Changing a minibinder against the Plus3 domain

The target is the Plus3 domain of RNA polymerase-associated protein C651.09c from Schizosaccharomyces pombe.

Target sequence: SANLYDLNAIRLGRKHVAEYMYHPIFESTVTGCFVRVKIGERDGQGVYRLCQVKGILESRKPYRVDGVLTKVSLECFHGRSKRVFDVNVLSNEPFSDHDFQRWHHQMMEDKLSMPSKNFVQRKLNDLRDMSK

Starting binder: MIKANFKDLNYEKAKEILKKLPEEGEIEIKSKNGGKLKIIYDDEGLPIYIIEPEKNFTEEDKKKVYLLDDVMLEVYGVFPFAKVIE

The predicted pose of the binder on its target:
């Protein structure tokens, strides 16, 4: 099963998504990859979740990501729980141990299988292909 | 536990109900079509939604989930994830 380092290898940062979000194979490439999303703040500190991207959706209104106008949104899953996020809430930082452990706990509670290392390798190949 | 109906929700009513989540522990909002949206805390004390089943919600109910999101951000500082049953 995939570990923290495997998931970090297929993590998409906000900057990376903004650079490639209109690439022809963007949707197929990012589907299945992982993101670190900011869902809010508590006690002055950001609250983050490790999520798997399951699809691309169109936002209700256009918005800017690092100066690029877009309507791209990500359908993100944390176990069986989901939410659609604008690209701006994606962190550029790697997943922490806490991010991974919370996600792992949620996957176990929801009785979901972990991604395989083979799955991670396939997504790594996809990301390489999108880069060139 | 508080029970409410989507048909009765506006921003102020939703805010009134959602502020009671710490005391009540659970809120249930029903659709006329039989669907339910429950609001509970996760194991880190953050609100989440449980939707059962989503197909039993009207389009008006779905628009009111956006209203709940706005109130959640105002009152609790976070956008809840939703677990959909069925």
């Amino acid at each position: 099963s995939a570990n923290l380092y495997d998931l970090n290898a297929i993590r998409l940062g906000r900057k990376h998504v903004a650079e490639y979000m209109y690439h022809p194979i963007f949707e197929s490439t990012v589907t299945g990859c992982f993101v670190r999303v900011k869902i809010g703040e508590r006690d002055g500190q950001g609250v983050y979740r490790l999520c798997q991207v399951k699809g691309i959706l169109e936002s209700r209104k256009p918005y800017r990501v690092d100066g690029v106008l877009t309507k791209v949104s990500l359908e993100c899953f944390h176990g069986r729980s989901k939410r659609v996020f604008d690209v701006n809430v994606l962190s550029n930082e790697p997943f922490s141990d806490h991010d991974f452990q919370r996600w792992h706990h949620q996957m176990m509670e929801d009785k979901l299988s972990m991604p395989s290392k083979n799955f991670v390798q396939r997504k790594l190949n996809d990301l390489r292909d999108m880069s060139k | 536990m508080i029970k409410a109906n989507f048909k009765d929700l506006n921003y102020e009513k939703a805010k009134e109900i959602l502020k009671k989540l710490p005391e009540e522990g659970e809120i249930e909002i029903k659709s006329k079509n039989g669907g339910k949206l429950k609001i509970i805390y996760d194991d880190e004390g953050l609100p989440i939604y449980i939707i059962e089943p989503e197909k039993n919600f009207t389009e008006e109910d779905k628009k009111k989930v956006y209203l709940l999101d706005d109130v959640m951000l105002e009152v609790y500082g976070v956008f809840p994830f939703a677990k959909v049953i069925e």

All structures and binding outcomes here are computed predictions, with no measurements behind them.

Trial 1 changes the binder's aspartate 43 to tyrosine and aspartate 69 to glutamate. The pair is predicted to leave the binder about as potent at binding the target. In its loop, Tyr43 packs against target His105, replacing a hydrogen bond to that residue and a salt bridge to target Arg102. On the second helix, Glu69 preserves the salt bridge to target Arg83. The starting design remains the current lead.

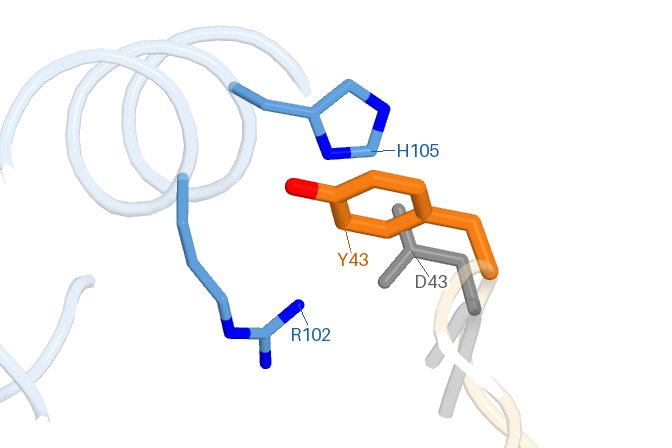
Aspartate 43 to tyrosine beside target Arg102 and His105, with the old side chain gray, the new one orange and target residues blue. The close-ups each come from a single predicted structure, whose polar contacts are dashed; the text follows the consensus of the predictions, so the two can differ.

Trial 2 changes proline 80 to tryptophan, phenylalanine 81 to leucine and lysine 83 to tyrosine. Carrying these, the binder is expected to attach far less firmly, and they are dropped. In the current lead, Phe81 nestles among target Ile39, Arg49, Cys51, His78, Ser81, Lys82, Arg83 and Phe85, while Lys83 pairs with target Asp110. Leucine may fill that pocket poorly, but the variant cannot be placed reliably on the target, and any of the changes could contribute.

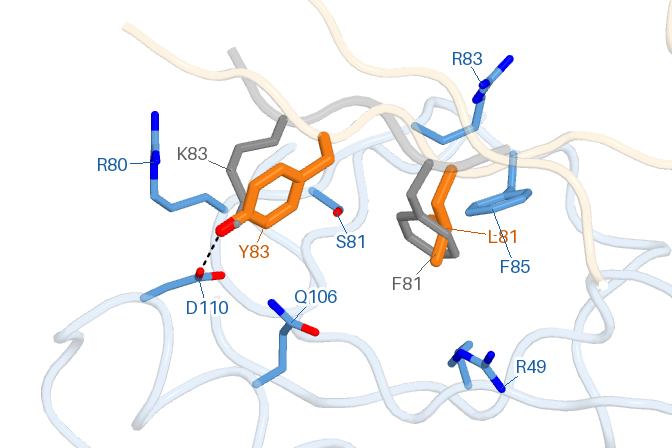
Phenylalanine 81 to leucine and lysine 83 to tyrosine, with target residues including Arg49, Arg80, Phe85 and Asp110.

Trial 3 changes tyrosine 76 to histidine, phenylalanine 79 to glutamine and proline 80 to tryptophan. The predicted interaction suffers greatly, so the current lead stays. Its Tyr76 only grazes target Glu41, but the backbones of Phe79 and Pro80 hydrogen-bond to target Ile39 and Arg83, respectively. The changes may distort this loop, though no trustworthy bound structure emerges to show how.

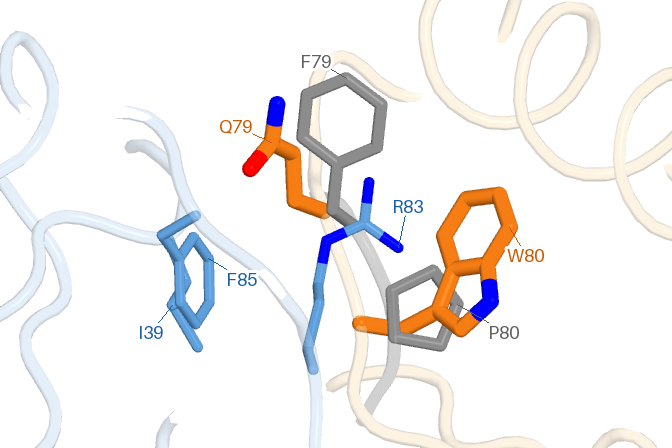
Phenylalanine 79 to glutamine and proline 80 to tryptophan, with target Ile39, Arg83 and Phe85.

Trial 4 changes lysine 7, lysine 19 and tyrosine 66 each to glutamate. Put simply, the modelled binder sticks more tightly, and it becomes the current lead. Tyr66, on the second helix, lies against target Arg60; Glu66 keeps that contact and adds a salt bridge. This charge pairing is the likeliest explanation. Positions 7 and 19 make no lasting contact, although their added negative charge might suit the arginine-rich site from a distance.

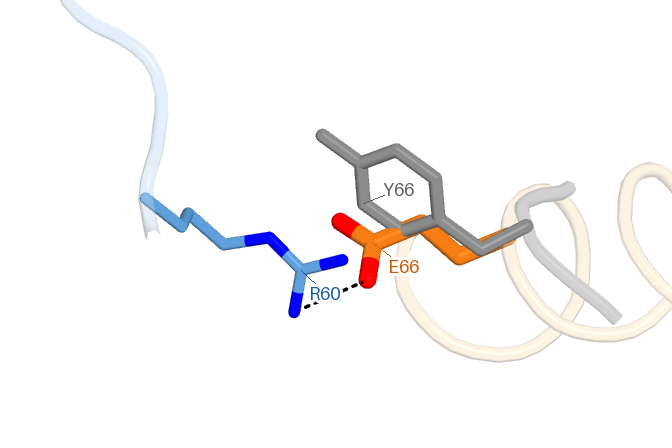
Tyrosine 66 to glutamate beside target Arg60.

Trial 5 changes glycine 45 to aspartate and alanine 82 to glutamate. These render the binder neither more nor less potent in predicted binding, and neither is kept. Position 45 still just brushes target Arg42. Position 82 bonds to target Lys82 backbone to backbone, which either side chain allows. Elsewhere, binder Val78 gains packing against target Ile39 and Val47 while Glu44 loses its salt bridge to target Arg102, perhaps an even trade.

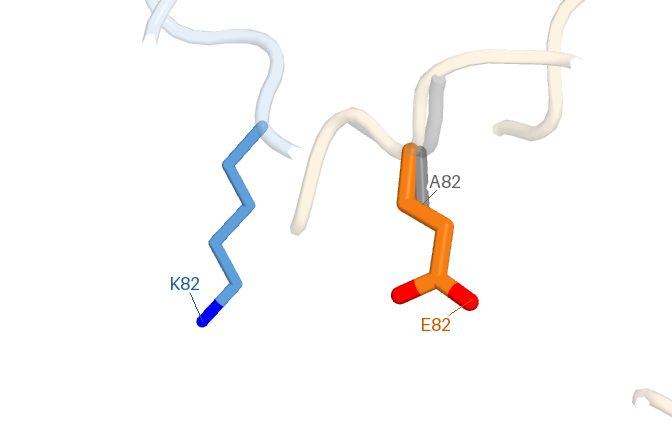
Alanine 82 to glutamate beside target Lys82.

Trial 6 changes glutamate 44 and phenylalanine 81 both to tyrosine. With them, the binder is predicted to attach much less firmly, and the current lead stands. No dependable binding arrangement is found. Removing Glu44 takes away the charge that pairs with target Arg49 and Arg102, and a hydroxyl on the ring at 81 may crowd its pocket. The trial cannot separate these possibilities.

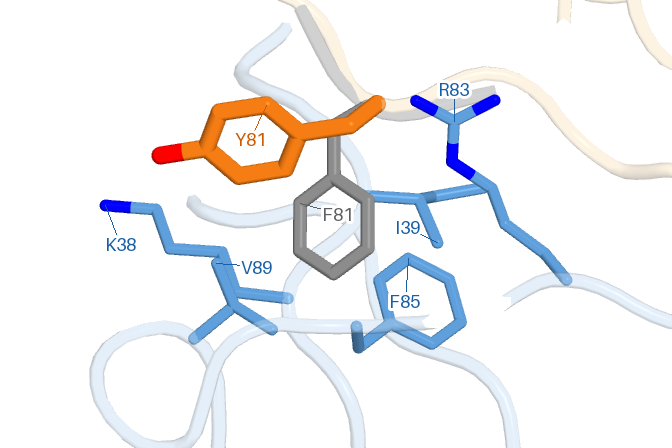
Phenylalanine 81 to tyrosine, with the old binder laid onto the new pose, near target Lys38, Ile39, Arg83, Phe85 and Val89.

Trial 7 changes proline 80 to alanine and lysine 83 to glutamate. The computed interaction benefits, making this the current lead. Ala80 retains the backbone hydrogen bond to target Arg83. The charge reversal on the binder's last strand switches partners: Lys83 pairs with target Asp110, whereas Glu83 rests against target Arg80 and forms a salt bridge with it. That may be the more useful pairing, though alanine could also help the loop settle.

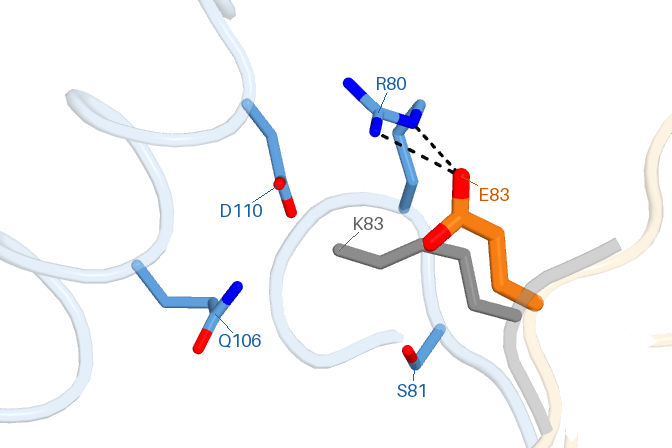
Lysine 83 to glutamate with target Arg80, Ser81, Gln106 and Asp110.

Trial 8 changes glutamate 44 to threonine, glycine 77 to arginine and alanine 80 to tyrosine. In short, the binder is expected to stick less tightly, and the set is discarded. Thr44 offers hydrogen bonds to target Arg49 and Arg102 in place of salt bridges, and binder Asp42 loses its bridges to both. Tyr80 leans on target Arg83 but gives up the backbone hydrogen bond, while Arg77 keeps the backbone link to target Glu41. The lost charge pairs plausibly explain much of the decline.

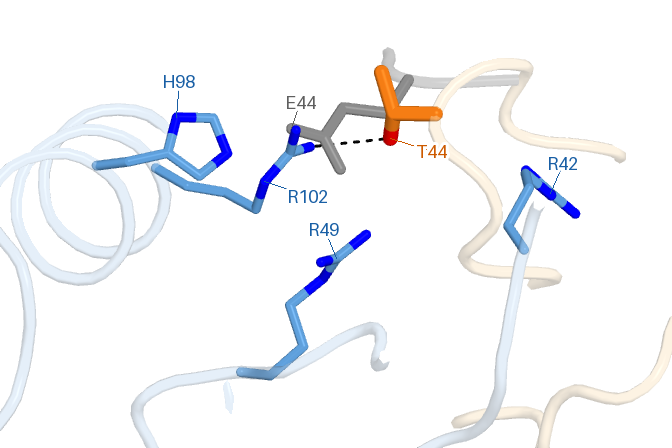
Glutamate 44 to threonine with target Arg42, Arg49, His98 and Arg102.

Trial 9 changes phenylalanine 79 to lysine and glutamate 86 to aspartate. They leave predicted binding potency about the same, so the current lead is retained. Lys79 loses the ring's packing against target Ile39 and Phe85 but keeps the backbone bond to Ile39 and the contact with target Arg83. An aromatic ring therefore seems optional here. Binder position 86 has no stable contact in either form.

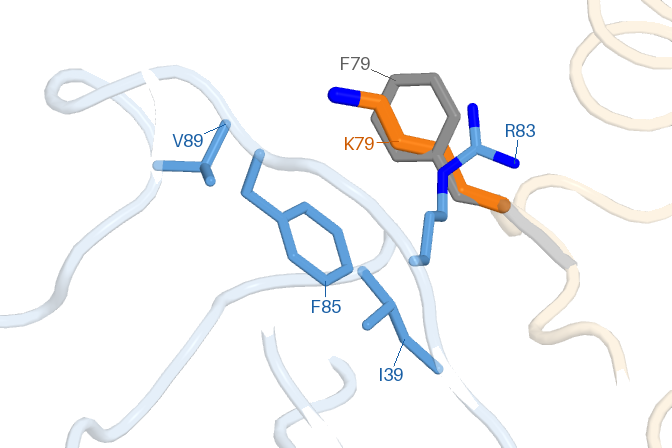
Phenylalanine 79 to lysine with target Ile39, Arg83, Phe85 and Val89.

Trial 10 changes tyrosine 41 to phenylalanine, isoleucine 48 to lysine and glycine 77 to histidine. Carrying these, the modelled binder attaches more firmly and becomes the current lead. Lys48 reaches from its strand to hydrogen-bond with target Ser81, which isoleucine's side chain cannot do. His77 maintains the backbone bond to target Glu41, and Phe41 stays off the interface. Binder Glu44 also regains a backbone hydrogen bond to target Arg42. The added bonds may help, but no single change can take the credit.

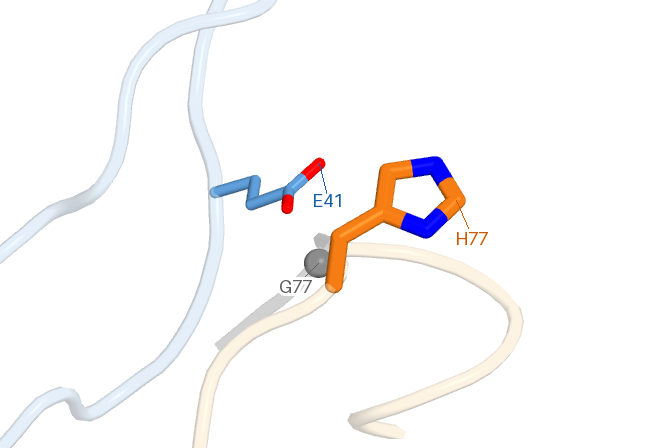
Glycine 77 to histidine beside target Glu41.

Trial 11 changes aspartate 69 to glutamate, phenylalanine 79 to leucine and alanine 80 to tryptophan. The predicted interaction suffers badly, and the changes are rejected. The binder docks differently: Glu69 pairs with target Arg42 and Arg49 instead of Arg83, Leu79 loses regular contact, and Trp80 lies against target Ile39. Since Glu69 is tolerated in trial 1 and a replacement at 79 in trial 9, the bulky tryptophan is the main suspect.

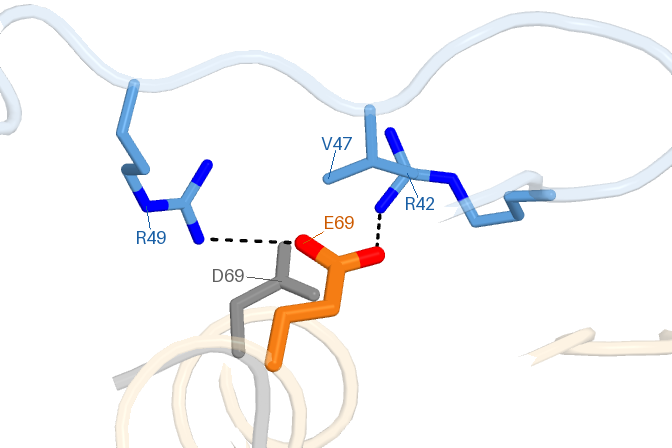
Aspartate 69 to glutamate, with the old binder laid onto the new pose, near target Arg42, Val47 and Arg49.

Trial 12 changes aspartate 69 to glutamate and phenylalanine 81 to leucine. Put simply, the binder is predicted to stick far less tightly, leaving the current lead in place. The pose shifts again, with Glu69 at target Arg42 and Arg49, and Leu81 outside the pocket against target Asp86 and Asn88. Read alongside trial 1, this suggests that the Phe81 ring anchors the binder.

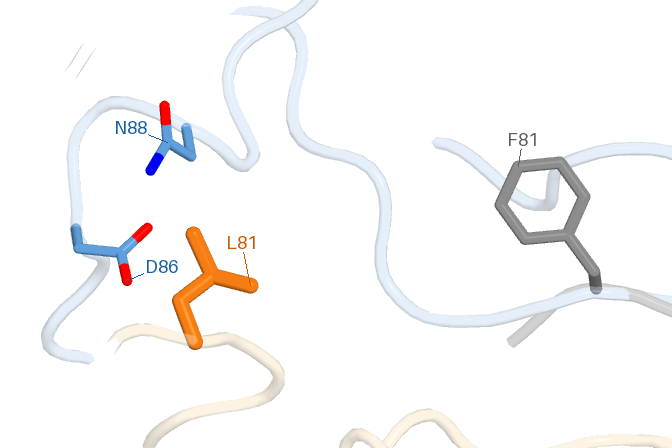
Phenylalanine 81 to leucine, with the old binder laid onto the new pose, near target Asp86 and Asn88.

Trial 13 changes tyrosine 49 to leucine and leucine 73 to glutamine. These render the binder more potent in computed binding, giving a new current lead. Binder position 49 makes no consistent contact before or after, Gln73 only skims target Arg83, and Lys48 loses its hydrogen bond to target Ser81. The contacts do not explain the gain.

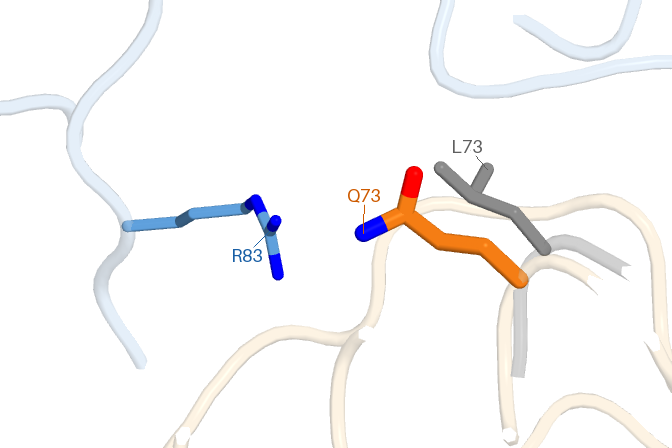
Leucine 73 to glutamine beside target Arg83.

Trial 14 changes glutamate 16 to lysine and leucine 37 to methionine. So altered, the binder is expected to attach with about equal firmness, and the current lead stays. Neither position, one on the first helix and one on the third strand, engages the target steadily, which fits the outcome.

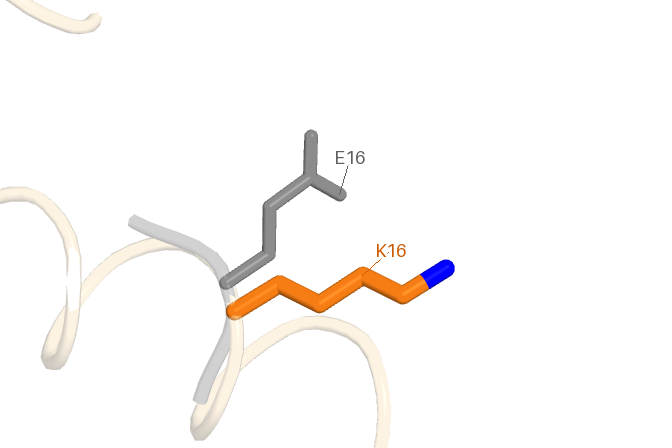
Glutamate 16 to lysine, with no target residue close enough to draw.

Trial 15 changes asparagine 5 to tyrosine, glutamine 73 back to leucine and valine 84 to tyrosine. The predicted interaction is essentially unaffected, and none is kept. Tyr84 turns a glancing contact with target Lys82 into packing, Leu73 loses the faint touch on target Arg83, and position 5 remains uninvolved. Gln73 may thus matter little, unless the other changes offset its loss.

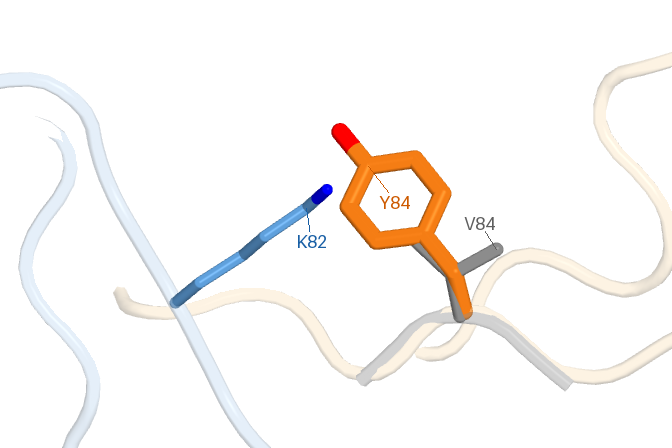
Valine 84 to tyrosine beside target Lys82.

The best design overall comes from trial 13 and also carries the changes from trials 4, 7 and 10. It is predicted to bind far better than the starting design, with a confidently modelled interface.

Final binder: MIKANFEDLNYEKAKEILEKLPEEGEIEIKSKNGGKLKIIFDDEGLPKLIIEPEKNFTEEDKKKVELLDDVMQEVYHVFAFAEVIE

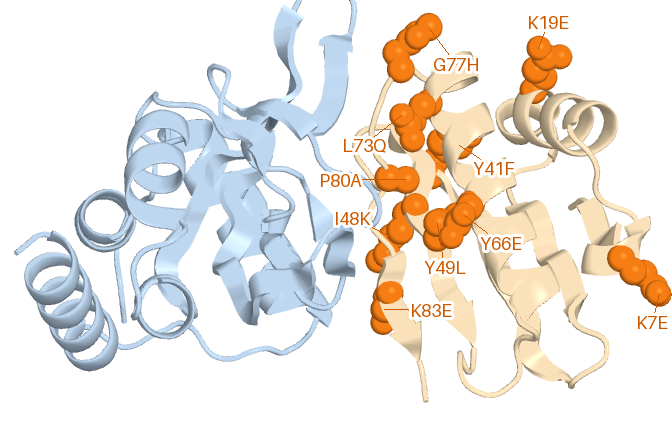
The whole final complex, with the target pale blue, the binder pale orange and side chains that differ from the start as orange spheres.

Against this target, the predictions favor an aromatic anchor supported by acidic side chains. Phenylalanine at binder position 81 fills the pocket lined by target Ile39, Cys51, His78 and Phe85. Asp42, Asp43 and Glu44 meet target Arg102, with Glu44 also reaching target Arg49. Glu66, Asp69 and Glu83 pair with target Arg60, Arg83 and Arg80, respectively. Binder positions 77, 79, 80 and 82 supply backbone hydrogen bonds. Of these, 77, 79 and 82 accept quite different side chains, while 80 appears to prefer a compact one such as alanine or proline.

The predictions disfavor leucine or tyrosine at 81, large aromatics at 80 and loss of the negative charge at 44. Each is tried only alongside other changes, but every variant carrying one is predicted to bind more weakly.